# Side-chain replacements in a nanobody against a Spirochaetales NTPase

The starting design was a nanobody (VHH) modelled with its CDR3 loop lying along a β-strand of the target, an NTPase from Spirochaetales. All structures and binding outcomes here were computed by prediction, and none was measured in an experiment.

Target sequence: MVAARDGGKTTRLKQLIEQAQHAGLKVSGVIALANPEKTWYRLKDLSSTESRLALSSQINLGTERIGRFSISSDVFAWANALIEQSMATTELIVFDEIGKLELQGGGLAPSFRKALDETSCNILASVRDEHVEAVLKCFAIDASHLSIVKVEKEE

Starting nanobody: EVQLVESGGGVVQPGGSLRLSCAASGFTFRILFMYWYRQAAGIERELIASIDFLGNTNYVDSVKGRFTISRDNSENTMYLQMNSLRAEDTGLYYCAKGVSFDTDSGFLDVVNPGVWGQGTLVTVSS

Backbone model:
């Protein structure tokens, strides 16, 4: 059985991105960075050095919330825009954490749907196991052709 | 306008071999998550083989050991080498590109609903 924790999944995604960039792939999209206490999350633009504070449990970022977090709609608008603008020039688009926000039509849902519908780019999305079925349904992805590739950790 | 073109199908006796090709055109980029599907009469398409951007391959049990997926990134072409063919392998073979989900349990590959090939027919008859 492959055991993955929140930190393990994020680390695996970062390693895959590094391998893709080392192979010379043009990579765009965002990853989520958090402090150890998980009191904030930043979205990091993979095509630049920029990141912006998207979620905070300690700072009011606007009127939208998910659980204990205040949400910055401006940061998600920025992230969606950079992803949508990159589709013509990128080979791999990364969506870190497609989940509850996206299932409600927020977060990265606009750019994720556009990528699924309109681009020939390769798409890599991180999704927690508990959200997989809902994400497939929400974004009209054909579940009849699923396969699961188990990730093996070193022995 | 993305195009996937399958070729290499034909009529073959049981135990024979075929090599299918999937040429991708209309992309400005390398195709990194690729799949082979087959469809027998009256049955939905089934995934039979996959290859990811690192070159990792996966096969359903019914073809494992007999079929080999490979890719030539310089020509944007994918192949399916089919050996020891059986009557049950008869069907229309499609290549497809997809989306990879990084999940807690591993990678989940799904069909990208916007891109299918036209298919190539394989008939295995005695």
């Amino acid at each position: 059985m492959v055991a993955a924790r929140d930190g393990g999944k994020t680390t695996r995604l970062k390693q895959l991105i590094e391998q893709a960039q080392h192979a010379g792939l043009k990579v765009s999209g965002v990853i989520a960075l958090a402090n150890p206490e998980k009191t904030w999350y930043r979205l990091k633009d993979l095509s630049s050095t920029e990141s912006r504070l998207a979620l905070s449990s300690q700072i009011n970022l606007g009127t939208e919330r998910i659980g204990r977090f205040s949400i910055s709609s401006d940061v998600f608008a920025w992230a969606n825009a950079l992803i949508e603008q990159s589709m013509a020039t990128t080979e791999l688009i990364v969506f870190d954490e497609i989940g509850k926000l996206e299932l409600q039509g927020g977060g990265l849902a606009p750019s994720f749907r556009k990528a699924l519908d309109e681009t020939s780019c390769n798409i890599l999305a991180s999704v927690r196991d508990e959200h997989v079925e809902a994400v497939l349904k929400c974004f009209a992805i054909d579940a009849s052709h699923l396969s699961i590739v188990k990730v093996e950790k070193e022995e | 306008e993305v195009q996937l073109v399958e070729s290499g199908g034909g009529v073959v006796q049981p135990g024979g071999s075929l090599r299918l090709s999937c040429a991708a055109s209309g992309f400005t980029f390398r195709i990194l998550f690729m799949y082979w599907y087959r469809q027998a009469a009256g049955i939905e398409r089934e995934l039979i083989a996959s290859i990811d951007f690192l070159g990792n391959t996966n096969y359903v049990d019914s073809v494992k050991g007999r079929f080999t997926i490979s890719r030539d990134n310089s020509e944007n072409t994918m192949y399916l080498q089919m050996n020891s063919l059986r009557a049950e392998d008869t069907g229309l073979y499609y290549c497809a590109k997809g989306v990879s989900f990084d999940t807690d349990s591993g990678f989940l590959d799904v069909v990208n609903p916007g891109v299918w090939g036209q298919g190539t027919l394989v008939t295995v008859s005695s």

Residues are numbered sequentially along each chain, not by an antibody scheme. Binder S100 and D102 formed backbone hydrogen bonds with target I123, A125 and V127, while binder F101 sat among hydrophobic target residues, including F112, V135 and L136. The CDR3 tip gathered around target D129, and the returning strand paired with target S147. CDR1 lay near target N122, CDR2 met the target helix at Q19 and A20, and the framework touched target H145.

Each step was made on the parent sequence, the best design up to that point, and compared with it.

## CDR2 and its neighboring loops

The first step combined F27H, L54Y, D104K and V110G. F27 had grazed target S120, L54 had rested on target Q19, D104 had formed a salt bridge with target K9, and V110 had contacted target I141 and L146. The variant ranked far lower and could not be placed reliably on the target. Reversing a charge beside a lysine and removing a hydrophobic side chain were both plausible causes.

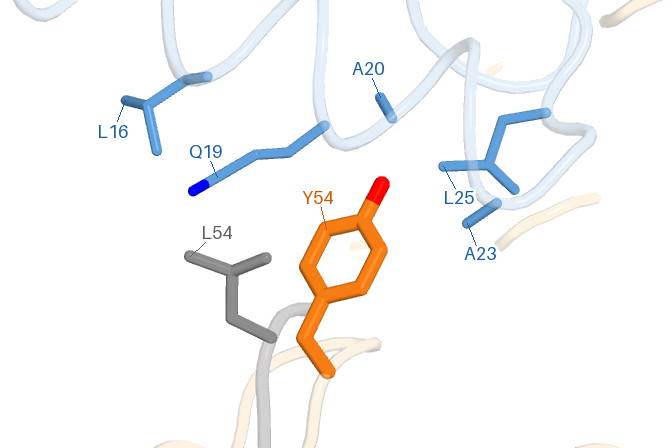
L54Y near target Q19 and A20, with the old side chain in gray, the new one in orange and target residues in blue. Throughout, dashed lines are the polar contacts of just the one model drawn; some don't hold up in repeat predictions, and the text doesn't count them.

The next replacements were F33V, L54N and T103S. F33 had lain against target L92 and N122, L54 against target Q19, and T103 against target V132 while bonding to target D129. The set was predicted to be very harmful, and no dependable pose emerged. Each replacement removed nonpolar surface, which may have mattered.

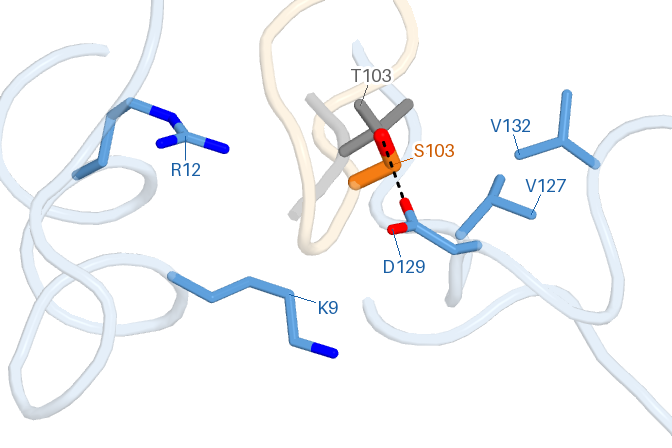
T103S with target R12, D129 and V132.

F33L, L54H, D104L and V111I revisited the contacts with target L92, Q19 and K9 and altered a valine touching target H145. The calculation strongly disfavored the variant and left its placement uncertain. Leucine could not have kept the salt bridge of binder D104, although that loss was not tested alone.

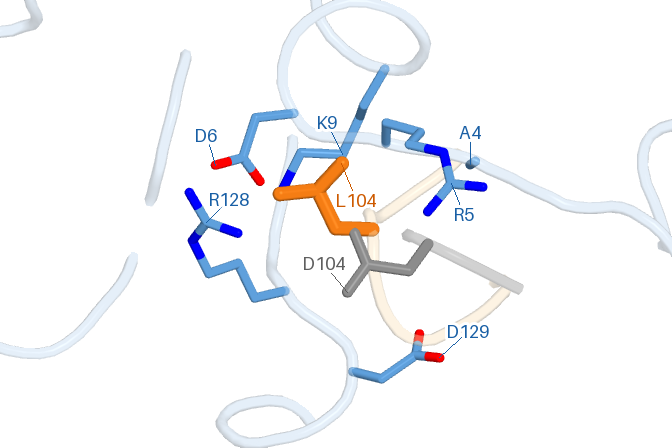
D104L with target K9, R128 and D129.

## The CDR3 strand and tip

L54I, S100M, F101S and G106M changed the contact with target Q19, a strand-pairing serine, the buried phenylalanine and a glycine skimming target R12. They were predicted to diminish binding greatly, with no reliable complex to inspect. A small polar serine at binder position 101 probably left the hydrophobic pocket unfilled.

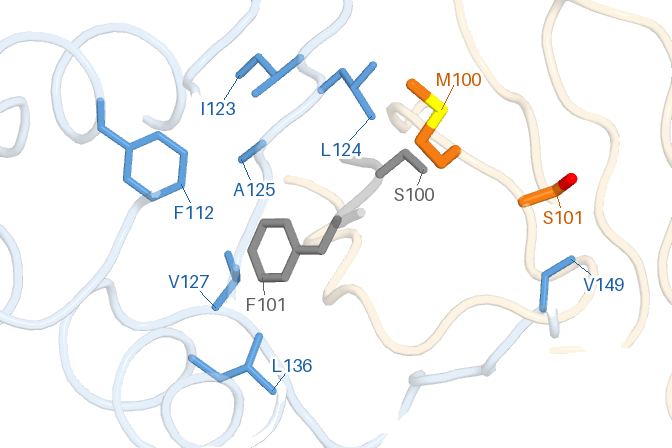
F101S and S100M with target F112, A125 and L136.

In V99Y, S100E and V110G, the first two original residues had engaged the target strand at I123, and the third had touched target I141 and L146. This variant ranked far lower and lacked a trustworthy pose. A carboxylate near nonpolar side chains, or a more flexible loop, might have been responsible.

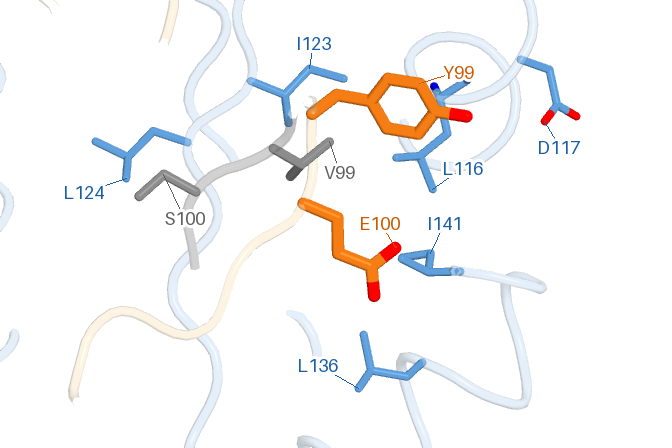
S100E and V99Y with target L116, I123 and L124.

I31Y, S105T and N112E followed. S105 had hydrogen-bonded to target D129, whereas I31 had only brushed target N122, and N112 target L116 and T119. The step was predicted to destabilize the complex severely. No pose was reliable, and the modest original contacts did not explain so large an effect.

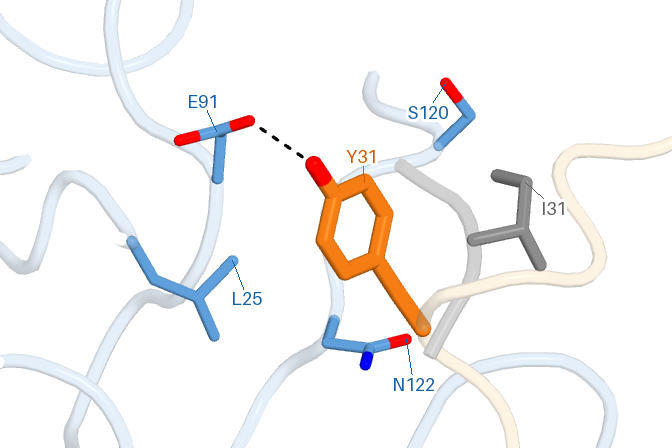
I31Y with target L25, E91 and N122.

L32I, F101Y, D104E and D109S altered residues that had met target L25, the hydrophobic pocket, target K9 and the backbone of target S147, respectively. They were strongly disfavored, and the binding mode was unresolved. Burial of the tyrosine hydroxyl was one possible cost.

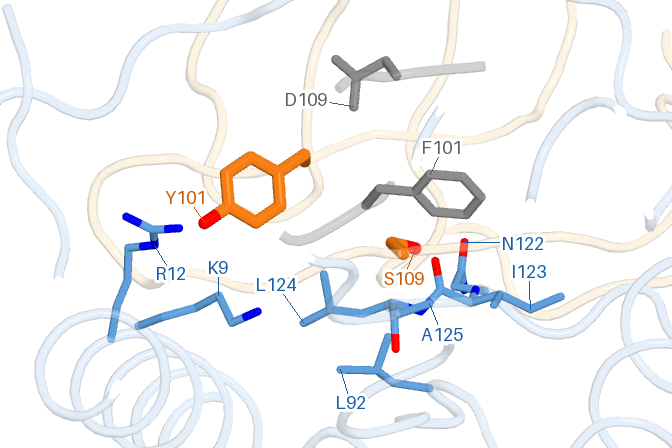
F101Y and D109S, shown with target I123, L124 and A125.

S100N, F101W, F107Y and L108F enlarged the strand-pairing serine, the pocket residue and two side chains that had covered target L16 and V151, and target L146 and I148. The combination was predicted to be very harmful and gave no credible pose. Crowding along CDR3 was a reasonable, unconfirmed explanation.

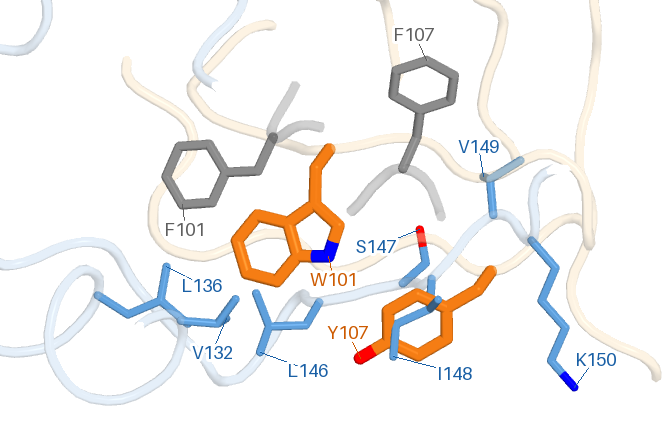
F101W and F107Y, shown with target L136, L146 and I148.

The next step made D102V, N112S and P113M. D102 had formed a salt bridge with target R12, while N112 and P113 had lightly touched target T119 and A140, respectively. The variant ranked far higher and became the parent sequence. V102 kept the backbone pairing and packed against target K9 and R12, M113 reached target D142, and S112 made no steady contact. Valine favors β-strands and may have suited the aliphatic stems of those basic residues, though its contribution was not isolated.

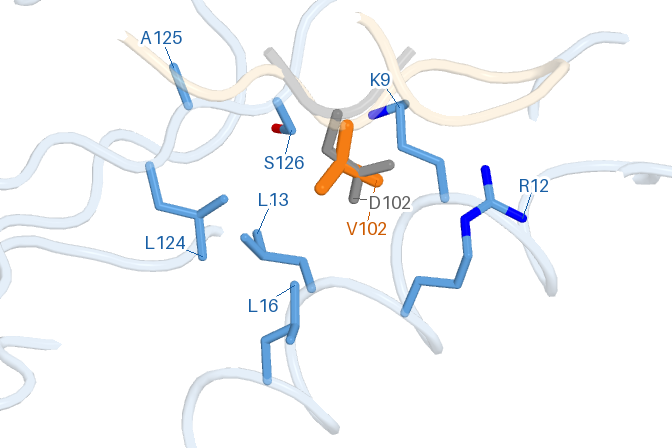
D102V with target K9, R12 and S126.

## The CDR1 edge and the paired strand

F29D, F33M and V111K replaced a phenylalanine resting on target T89 to E91 and S120, and two residues now only loosely touching target N122 and D142. The step was predicted to diminish binding. M33 gained a hydrogen bond to target N122 and K111 one to target D142, but D29 sat close to target E91. Repulsion there, with the loss of ring packing, probably outweighed the gains.

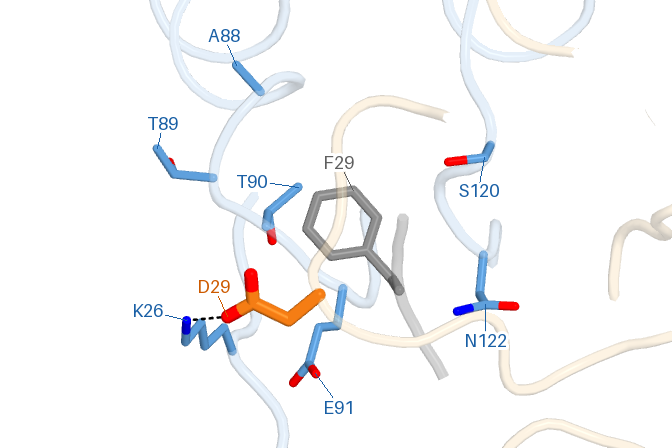
F29D with target T90, E91 and S120.

V102H, D104S and S105Y changed the valine against target K9 and R12 and two residues bonded to target D129. The calculation strongly disfavored them. H102 kept the strand pairing and even bonded to the backbone of target K9, but Y105 no longer bonded to target D129, and binder T103 lost its bond to target R12. The larger side chains may have disturbed the loop tip.

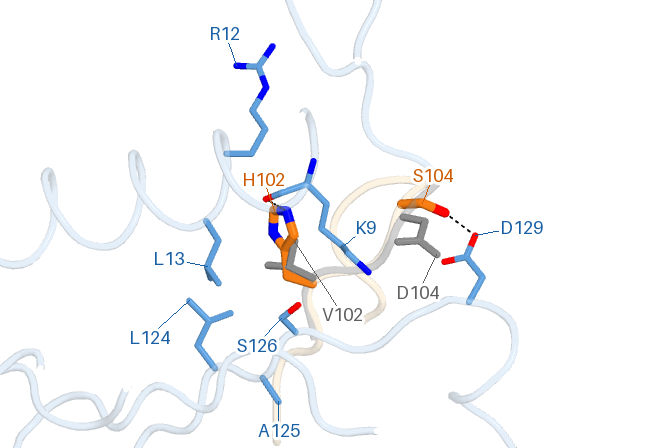
V102H and D104S with target K9, R12 and D129.

F29K, R30P, V99M and S100L came next. F29 had covered the loop around target T90, R30 had formed a salt bridge with target E91, V99 had touched target L116 and I123, and S100 had supplied backbone pairing. The set was predicted to boost binding and became the parent sequence. K29 hydrogen-bonded to the backbone of target M87 and T90, P30 leaned on target E91, and M99 retained the valine's contacts. L100 added packing against target L124, and binder F27 and T28 engaged target S120. The gain probably reflected a lysine suited to backbone carbonyls, better nonpolar cover of the strand, or both.

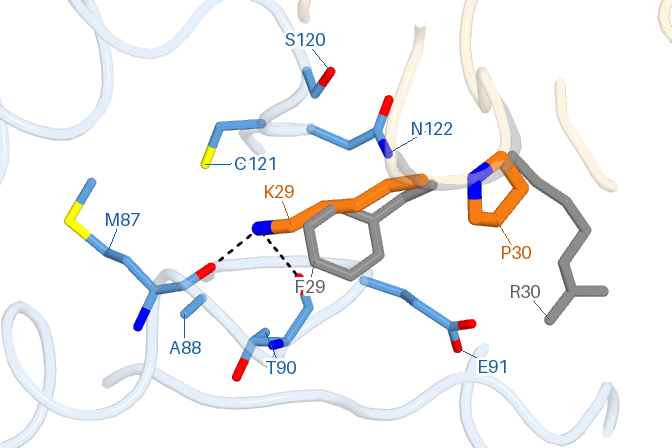
F29K and R30P with target M87, T90 and E91.

## The flanks of the strand

Before F27N, S105W, G106Q and F107V, F27 had touched target S120 and S105 had bonded to target D129. G106 had grazed target R12, and F107 had covered target R12, L16 and V151. The step was predicted to be harmless but brought no gain, so it was not kept. W105 lost the hydrogen bonds and V107 touched only target R12. New contacts from binder V2 to target T119 and S120 may have compensated.

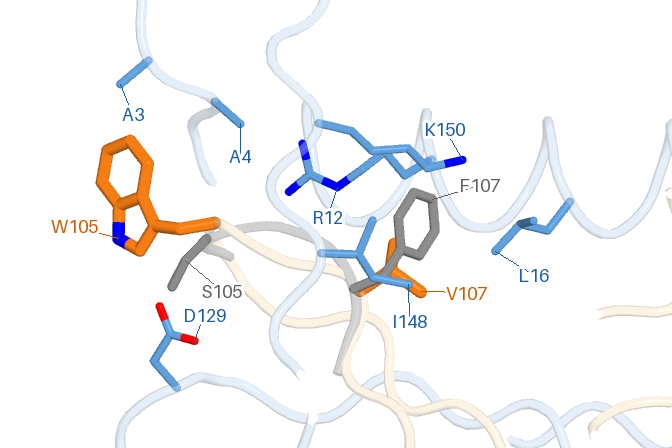
F107V and S105W with target R12, L16 and D129.

P30Y, M99W, L100M and V110I changed residues packed against target E91, L116 and L124, and a valine just reaching target L146. The variant ranked lower. Y30 lost the packing on target E91, although W99 additionally reached target I141 and M100 kept the leucine's contacts. The contacts explained little, but losing proline's rigidity might have contributed.

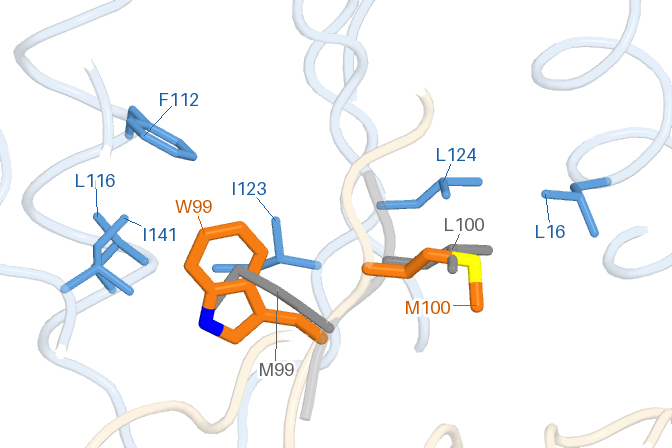
L100M and M99W with target L116, L124 and I141.

L32N, L54R, L100F and F107L replaced side chains lying on target L25 and L92, on target Q19, on target L124 and around target L16. They were predicted to destabilize the complex greatly. N32 and F100 kept their backbone bonds but lost their packing, while R54 and L107 touched target L16. Backbone bonding apparently could not make up for uncovered target leucines.

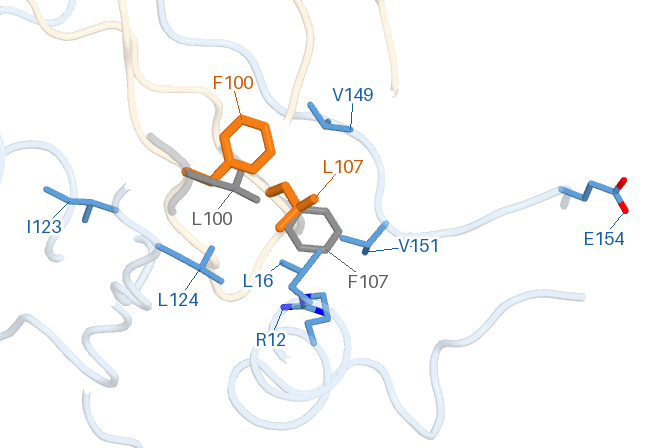
F107L and L100F with target L16, L124 and V149.

F33G, K97A and L100T followed. F33 had contacted target L92, K97 had bonded to the backbone of target T119 and C121, and L100 had covered target L124. The step was predicted to be very harmful. G33 and A97 made no steady contact, and T100 lost the backbone bond to target I123. Removing adjacent anchors together likely loosened this end of the strand.

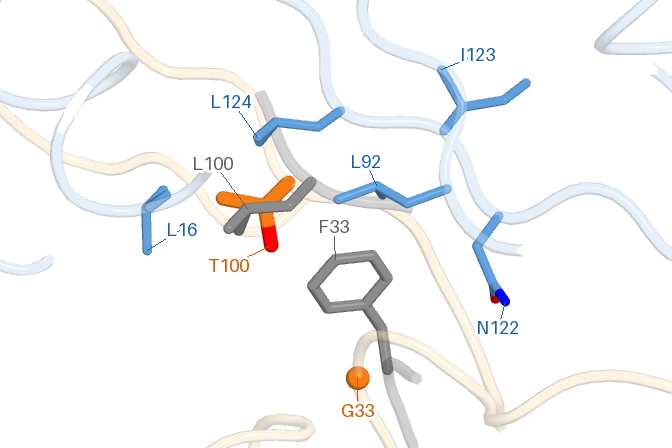
L100T and F33G with target L92, I123 and L124.

## The hydrophobic pocket

F101I, T103Y and L108F altered the ring among target A125, V127, V135 and L136, a threonine bonded to target R12 and D129, and a leucine against target V132, L146 and I148. The variant ranked about level with the parent sequence, which was retained. I101 touched only target V127, Y103 rested on target D129, and F108 had no steady partner. The pocket apparently tolerated a smaller nonpolar residue, perhaps helped by binder M99 reaching target F112.

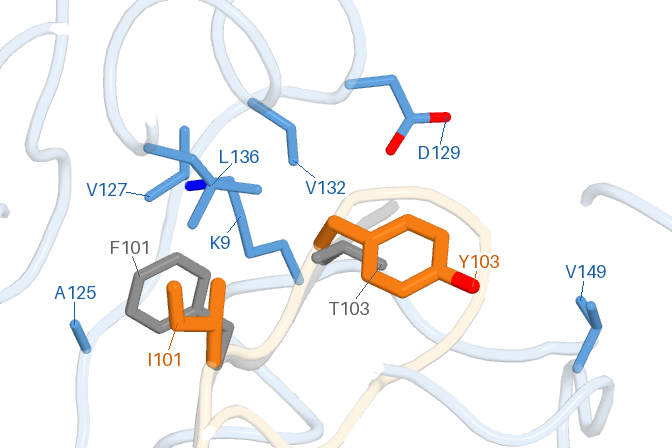
F101I and T103Y with target V127, D129 and L136.

F53L, F101H, F107L and V110E replaced the rings on target A20 and L25, in the pocket and over target L16, along with the valine near target L146. The calculation strongly disfavored the result. L53 still touched target L25 and E110 met target L146, but H101 scarcely reached target A125 and L107 lost steady contact. As isoleucine had been tolerated at binder position 101, histidine's polarity was a likelier problem than its size, though the other replacements may have contributed.

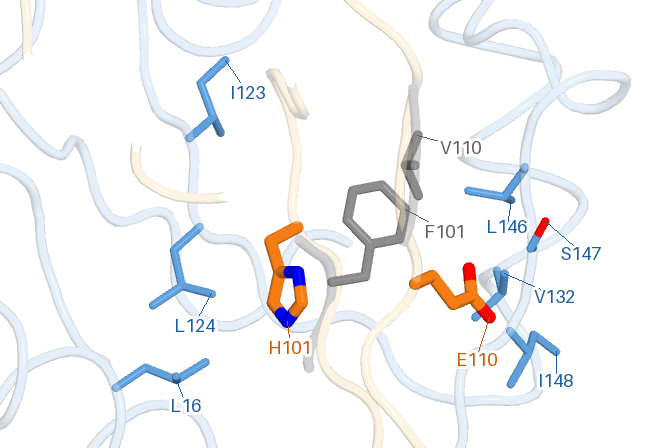
F101H and V110E, shown with target L124, V132 and L146.

## The resulting interface

The best design carried F29K, R30P, V99M, S100L, D102V, N112S and P113M. It ranked far higher than the starting nanobody, and its interface was predicted with confidence.

Final nanobody: EVQLVESGGGVVQPGGSLRLSCAASGFTKPILFMYWYRQAAGIERELIASIDFLGNTNYVDSVKGRFTISRDNSENTMYLQMNSLRAEDTGLYYCAKGMLFVTDSGFLDVVSMGVWGQGTLVTVSS

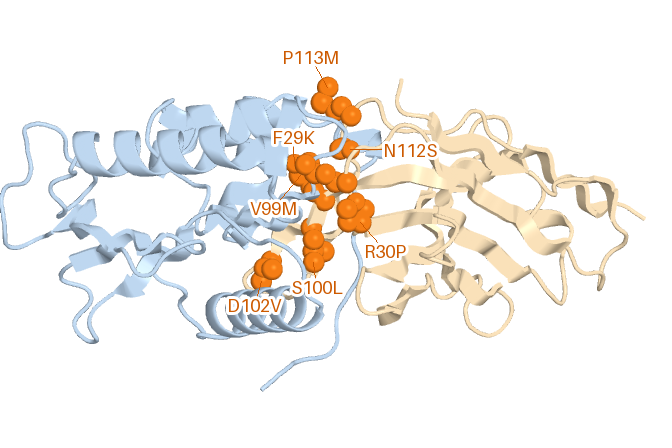
The whole final complex, with the target in pale blue, the binder in pale orange and side chains that differ from the start as orange spheres.

Because replacements always came in groups, preferences at single positions remain inferences. The predictions favored a CDR3 that paired its backbone with target I123 to V127 and carried nonpolar side chains: methionine at 99, leucine at 100, phenylalanine or isoleucine at 101 and valine at 102. They also favored lysines at binder positions 29 and 97 to meet target backbone carbonyls, proline at 30, and hydrophobic binder L32 and F33 over target L25 and L92.

Every variant that replaced binder F33, L54, D104 or V110 ranked lower, whereas binder positions 103 and 105 to 108 tolerated change in some combinations. The predictions disfavored designs with a polar group at binder position 101, an acidic residue at 29 beside target E91, or side chains stripped from 33 and 97.